# A minibinder for a threonyl-tRNA synthetase editing domain

The target is a threonyl-tRNA synthetase editing domain-containing protein from the Microgenomates group, possibly just one domain of it.

Target sequence: MKGLIWNCKTVAWKNGEKLYKKKNNCLLVYICCESGDKGKQIKQTVRRIIQLNNKRYNKNKVIIFPFAHLSNNIMPGHHAKEIMLNISEMLQRTSSVSVMDFNVSKEVKIHLLPENKDVSYFSY

Starting minibinder, 86 residues: HLSAKEKLLELIYLLVMMKLGYEGKEKIKELSKDDVEADIEQKFKKEGYSLRTKIKVKKDEIEVTMIIRPLPGKPFDPFGYKVKKN

Predicted structure:
């Protein structure tokens, strides 16, 4: 499982032809599910997001962006969706979670704060 | 302690890493912003996607715009995930 964690001032996103959604002061998490990902990778990803948030960012909003372009070894979409929903469920214990739609074109606009290490990557 | 240029290069590097895995890390320091953006756009195009990435560095902010759309004849999720409908 590979991903990016973006510490955002603002995120605006558009799923297909729907109106833009906007969140302020949030984490934007790009997640790529790879073949073989399961409970271990889910737990490691959730732990990483929570730890970064507690230690550095202190955000109570998380936006999950299903994003298959981080790997050449991606999981089938219906399995990836199940994994993303499990990650969302685990994060909802401590955060407001939004998951971007599958099977639609997306536009994403990101405003980062002027801080060191505004973007973090992980690979589990 | 990163300058605006160093933050911009870090964001471009992460976009390259998103596409190339980790193989492009050392080379990003040798590339201009425009070269990295073109390389990313070309690699998405090979997979059947139009990618447009704009990075604007402001005094107090970094704006990243990422737009991914399927090229004509690509009928599934432009982010690479296929989900069966039932």

The target site includes strands bearing aromatic residues (W6, Y30, F65, Y121), a strand running from K106 to L112, and loops containing F67 to N72 and F102 to S105. The starting binder cannot be placed reliably against it.

All structures here are computer models, and the binding outcomes are predicted from them rather than measured. Each mutant is built from the best design so far and compared with it, and its edits carry forward only if it takes that design's place.

## The binder's first helix, fourth strand and loops

Is a mutant with L to F at position 14, D to S at position 60 and P to H at position 70 worth synthesizing for tighter binding? Probably not; predicted binding looks unchanged. The edits sit in the first helix, a loop and the fourth strand, respectively. The binder still has no dependable placement, so there are no contacts to interpret.

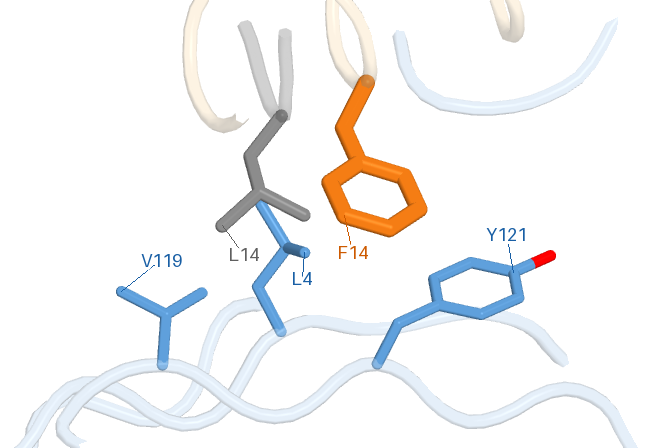
L to F at position 14, with the old side chain gray, the new one orange, and target L4, V119 and Y121 blue. These views use one predicted model apiece and draw its polar contacts as dashes; only those that persist from model to model count as bonds in the text.

Would M to H at position 66 be a gain or a loss for binding? A large predicted gain, making this the best design so far. The binder now settles into a defined position. Its H66, on the fourth strand, hydrogen-bonds to target Y30, nestles among Y30, F65 and F67, and pairs backbones with target V108. Histidine offers a flat ring with polar nitrogens, which probably suits an aromatic pocket containing a hydroxyl better than flexible methionine does.

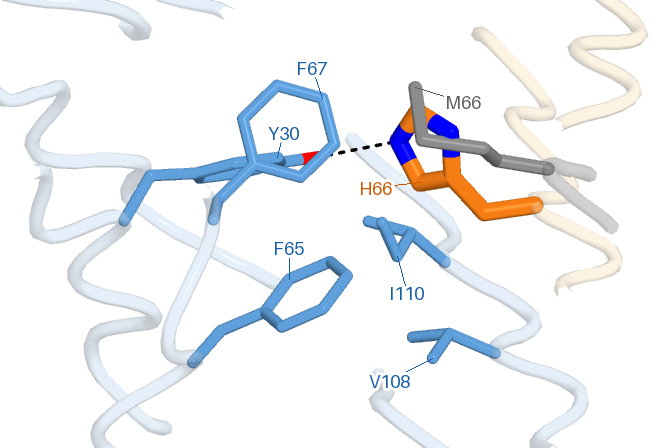
M to H at position 66, with target Y30, F65, F67, V108 and I110.

Is the effect on affinity of M to P at position 18 and G to N at position 80 positive, negative or null? Positive in the prediction, and both loop edits carry forward. Binder M18 lies against target L70 and Y121; proline keeps L70, gives up Y121 and adds a backbone hydrogen bond to target N72. Binder N80 grazes target I74 and G77, where glycine has no lasting contact. Stiffer loops may help, but neither edit is tested alone.

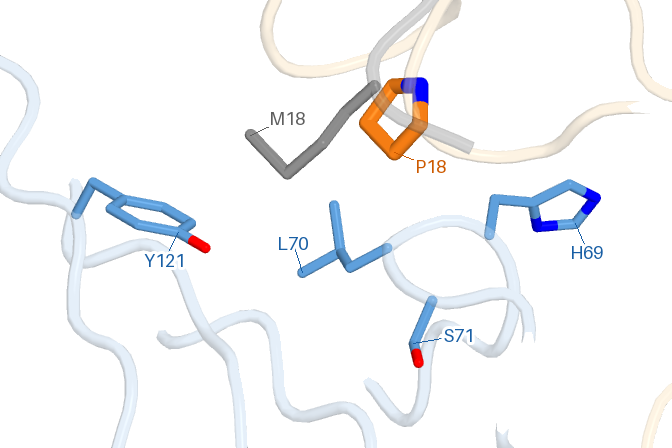
M to P at position 18, with target H69, L70, S71 and Y121.

Is it worth making L to T at position 15, L to N at position 20 and D to E at position 34? No, this mutant is predicted to bind far worse. Binder L15 touches target W6 and Y30, whereas threonine leaves W6 and meets L4, Y30, F67 and L70. Binder position 20 lets go of target N72, and position 34 stays off the interface. Binder L11 and L14 also lose target W6 and L4, suggesting a reseated helix, though no single edit can be blamed.

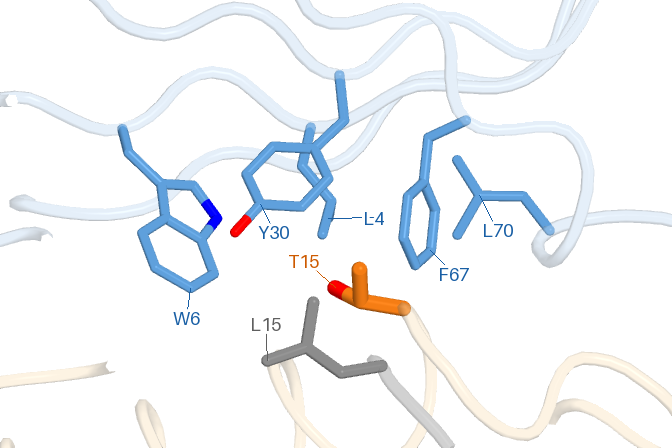
L to T at position 15, with target L4, W6, Y30, F67 and L70.

## The fourth strand and the loop that follows it

Would I to V at position 67 with F to L at position 79 be a gain or a loss? Neither, by the prediction. Binder V67 still rests against target E107. Leucine at 79 trades target F67 and A68 for F102, while keeping P66 and the backbone hydrogen bonds to G77 and N103. An aromatic ring seems unnecessary here.

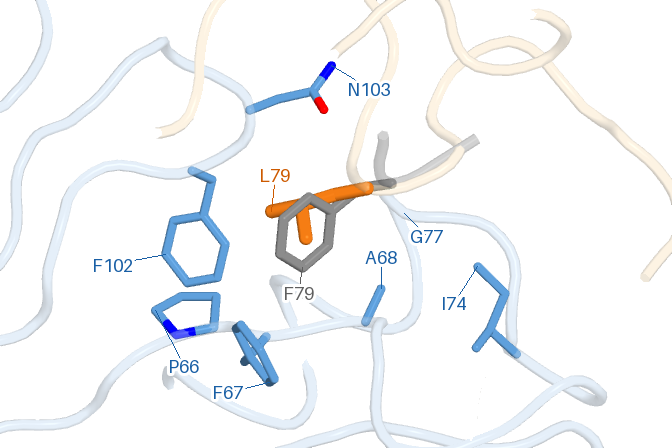
F to L at position 79, with target P66, F67, A68, G77, F102 and N103.

What effect do K to R at position 7 and F to R at position 79 have on affinity? Essentially none is predicted. Like lysine, binder R7 only skims the target. Binder R79 gives up the packing and backbone bonds of phenylalanine and merely brushes target H78. The contacts do not explain why this costs so little.

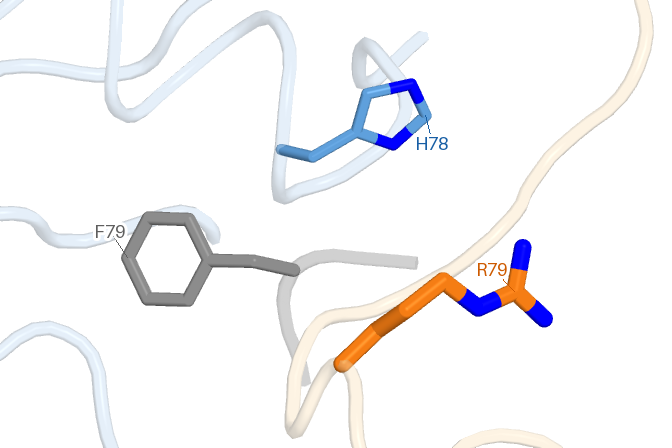
F to R at position 79, with target H78 and the old binder overlaid on the new pose.

Is I to F at position 68 worth synthesizing? Probably not; modelled binding stays about level. The larger side chain reaches target F65 and F67 while retaining the contact and backbone pairing with K106. Binder H66 already engages those rings, so further packing may add little.

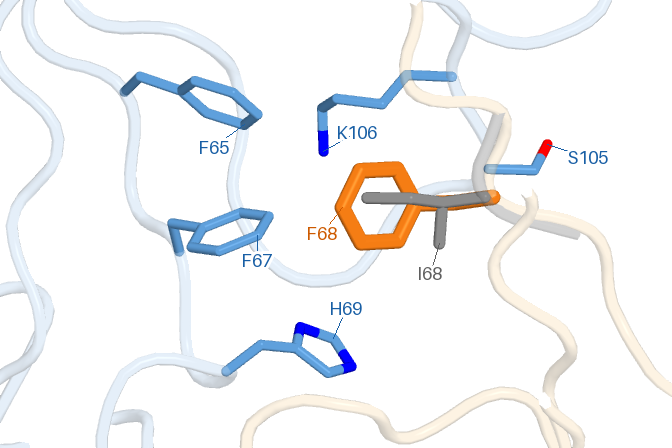
I to F at position 68, with target F65, F67 and K106.

Would K to Q at position 7, V to M at position 64 and F to M at position 79 help or hurt binding? Neither is expected. Binder Q7 picks up target K117, and M79 behaves much as leucine does. Binder M64 keeps valine's contacts with target W6 and I110, including the backbone bond to I110, so a longer, flexible side chain appears to fit.

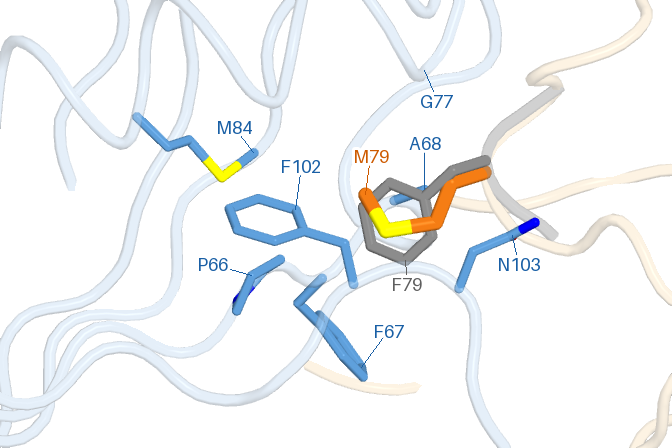
F to M at position 79, with target P66, F67, A68, G77, F102 and N103.

## The periphery and the target's aromatic patch

Is the effect of K to P at position 45 positive, negative or null? Null, as computed. Neither residue makes lasting contact with the target, and this binder loop apparently accepts proline's restricted backbone.

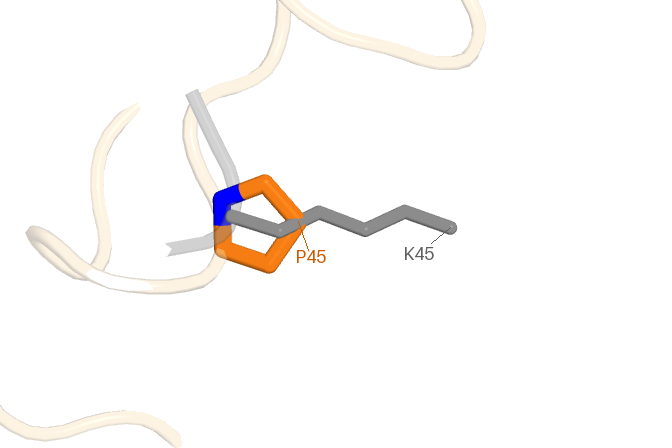
K to P at position 45, with no target residue near enough to draw.

Does L to V at position 15 with K to H at position 58 merit synthesis? No, predicted binding is far weaker. Binder V15 meets target L4 and L70 instead of W6 and Y30, while position 58, on the third strand, remains out of contact. Binder L11 and L14 again lose target W6 and L4, and binder P18 loses target L70. Altered helix packing is a plausible cause, although the two edits are not separated.

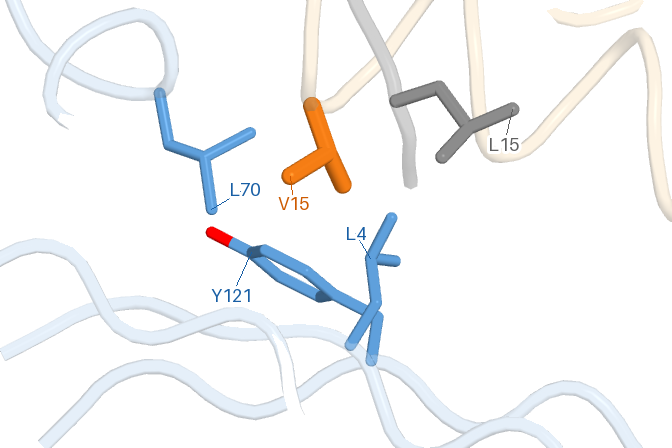
L to V at position 15, with target L4, L70 and Y121 and the old binder overlaid on the new pose.

Would H to M at position 66 be a gain or a loss? A large predicted loss. Methionine cannot replace histidine's hydrogen bond to target Y30 or its ring against F65 and F67, and the binder no longer docks reliably. Even with binder P18 and N80 present, the modelled complex depends on H66.

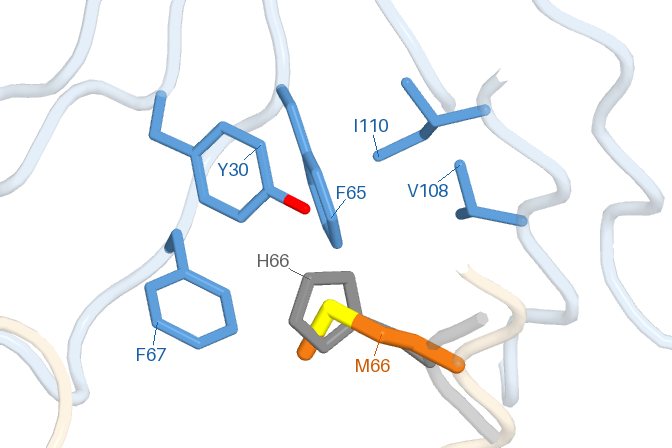
H to M at position 66, with target Y30, F65, F67, V108 and I110.

## Around the target's H69 and N103 loops

How do R to K at position 69, D to E at position 77 and F to V at position 79 affect affinity? The predicted effect is null. Binder position 69 stays in faint contact with target S105. Binder E77 loses aspartate's hydrogen bond to target N103, and the small V79 only grazes N103. These loop contacts again seem dispensable.

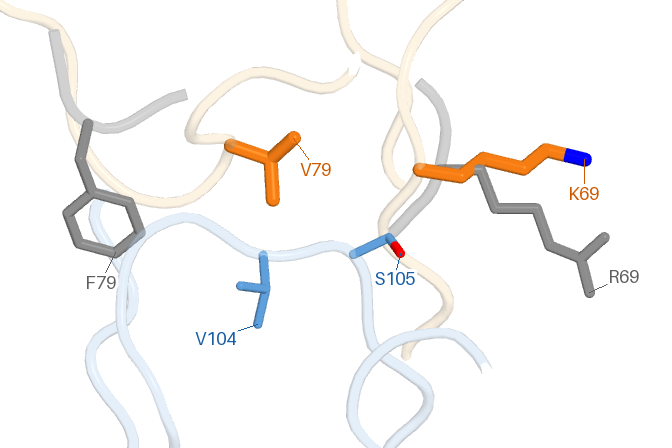
F to V at position 79 and R to K at position 69, with target V104 and S105 and the old binder overlaid on the new pose.

Is a mutant with L to Y at position 51, I to V at position 62 and D to E at position 77 worth making? Probably not; expected binding is much the same. Binder Y51, on the third strand, covers target F67 and H69 as leucine does. Binder V62 keeps its backbone pairing with target L112 and adds P114, while binder E77 again lacks the bond to target N103. The strand edits largely preserve existing contacts, which may explain the tolerance.

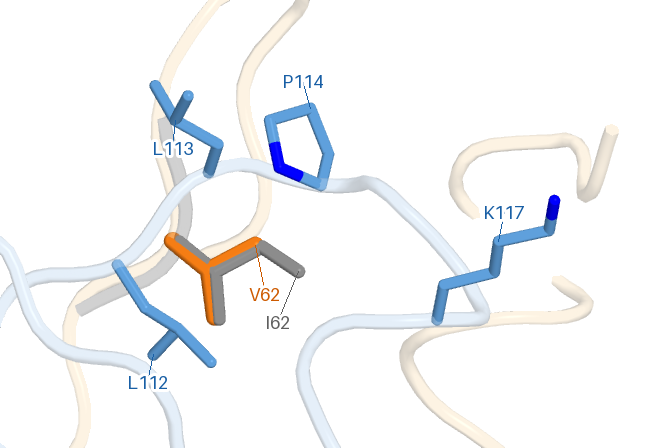
I to V at position 62, with target L112, L113, P114 and K117.

Would L to N at position 14, Y to I at position 49 and Y to A at position 81 be a gain or a loss? Neither one is predicted, although the binder shifts. Its N14 keeps target L4 but not Y121, and its I49 touches target H69 without tyrosine's hydrogen bond. Binder Y81 spans target G77, H78, F102 and N103, whereas alanine scarcely reaches N103. The contacts leave the level outcome unexplained.

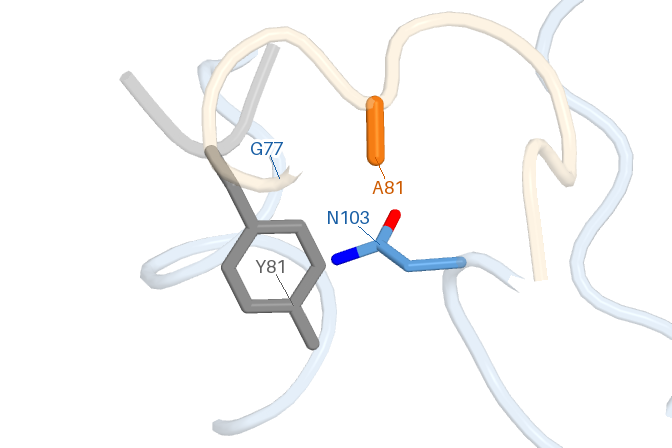
Y to A at position 81, with target G77 and N103 and the old binder overlaid on the new pose.

## Around target W6 and the interface rim

Is the effect of L to E at position 15 with P to S at position 78 positive, negative or null? Negative, in the model. Binder E15 loses target W6 and Y30 and finds no stable partner, while S78 exchanges proline's contact with target N103 for glancing ones with A68 and I74. The binder shifts, and its L11 and L14 lose target W6 and L4. A charge probably suits this largely nonpolar surface poorly, though the loop edit may contribute.

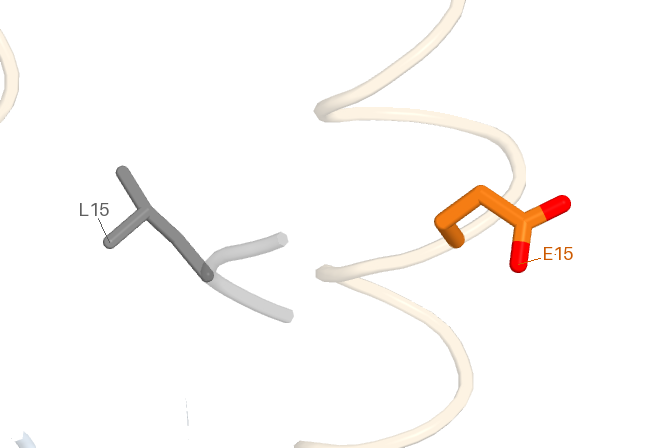
L to E at position 15, with the old binder overlaid on the new pose and no target residue near enough to draw.

Is L to F at position 11 worth synthesizing? Probably not; computed binding hardly moves. Phenylalanine keeps target W6 and adds V119, and binder K7 gains a hydrogen bond to the backbone of target P114. This helix position seems to have room for a ring without profiting from it.

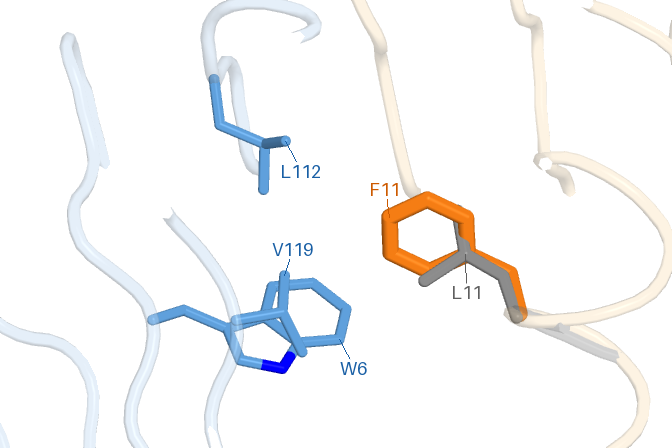
L to F at position 11, with target W6, L112 and V119.

Would D to N at position 60, I to V at position 62 and Y to K at position 81 strengthen or weaken binding? Neither, according to the prediction. Binder N60 sits more firmly against target P114, and binder V62 stays paired with target L112. Lysine at 81 retains only a light touch on target N103, again suggesting that the tyrosine is optional.

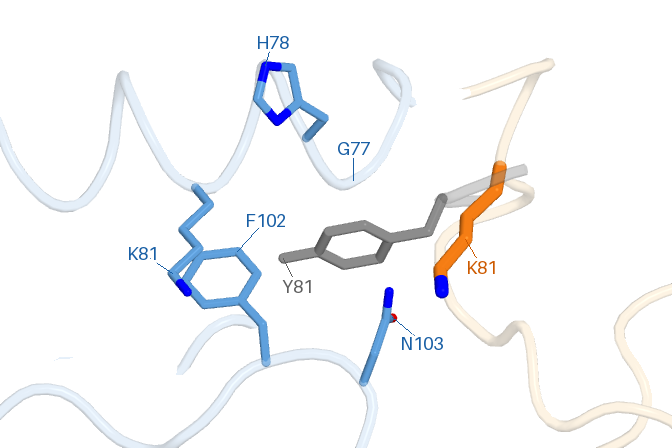
Y to K at binder position 81, with target G77, H78, K81, F102 and N103.

Is the effect of V to Y at position 64 positive, negative or null? Strongly negative, as predicted. Binder V64 tucks against target W6 and I110 and pairs backbones with I110; with tyrosine, no reliable complex emerges. Since methionine is tolerated here, the likely trouble is a bulky, rigid ring with a polar tip in a confined space.

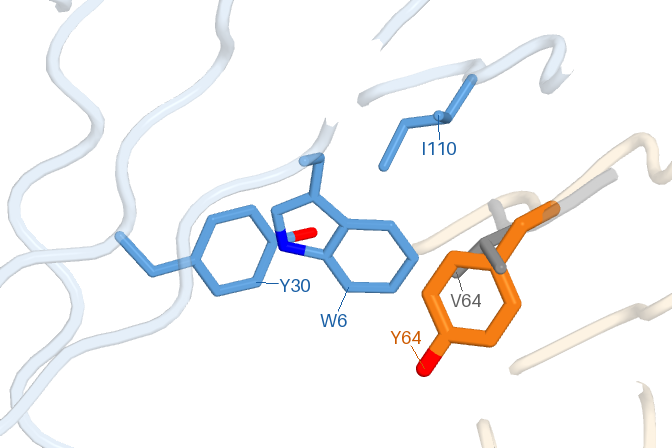
V to Y at position 64, with target W6, Y30 and I110.

Is a mutant with L to T at position 15, K to P at position 45 and K to R at position 58 worth synthesizing? Yes, likely so: predicted binding improves, and all three edits are kept. Binder T15 loses target Y30 but holds W6, P45 remains out of contact, and R58 brushes target P114. The contacts do not readily explain the gain, since binder P18 loses its bond to target N72, binder H66 loses target F67, and binder E10 nears the like-charged target D118. Unlike in the earlier T15 mutant, however, binder L11 and L14 stay on target W6 and L4. P45 alone is neutral, and neither other edit is isolated.

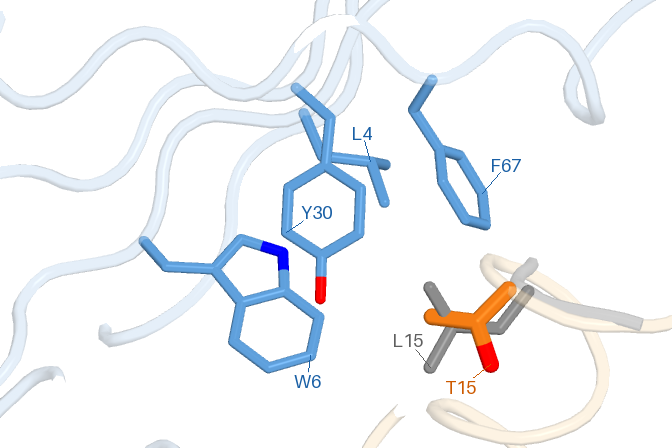
L to T at position 15, with target L4, W6, Y30 and F67.

## The whole interface

This last mutant is the best overall and is predicted to bind far better than the start. Its new residues are T15, P18, P45, R58, H66 and N80.

Final sequence: HLSAKEKLLELIYLTVMPKLGYEGKEKIKELSKDDVEADIEQKFPKEGYSLRTKIKVRKDEIEVTHIIRPLPGKPFDPFNYKVKKN

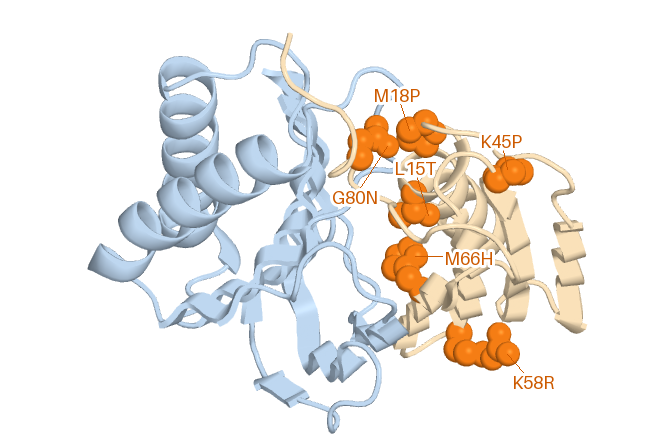
The final complex, with the target pale blue, the binder pale orange and side chains that differ from the start as orange spheres.

The predictions favor a binder strand that pairs with the target's, joining binder positions 62, 64, 66 and 68 to target L112, I110, V108 and K106. The clearest preference is histidine at 66, hydrogen-bonded to target Y30 among aromatic rings. Position 64 suits a small or flexible hydrophobic residue, such as valine or methionine. Position 62 accepts isoleucine or valine, and 68 isoleucine or phenylalanine.

They also favor a helix seated with a hydrophobic residue at binder position 11 against target W6, and position 14 against target L4. Every mutant that loses both contacts fares worse. Position 15 is best uncharged and touching target W6, with leucine or, depending on the accompanying edits, threonine. Binder P18 and N80 are favored as a pair, while positions 77, 79 and 81 tolerate substitution despite their contacts.

The models argue against methionine at 66 and tyrosine at 64 and, less certainly because other edits accompany them, against valine or glutamate at 15.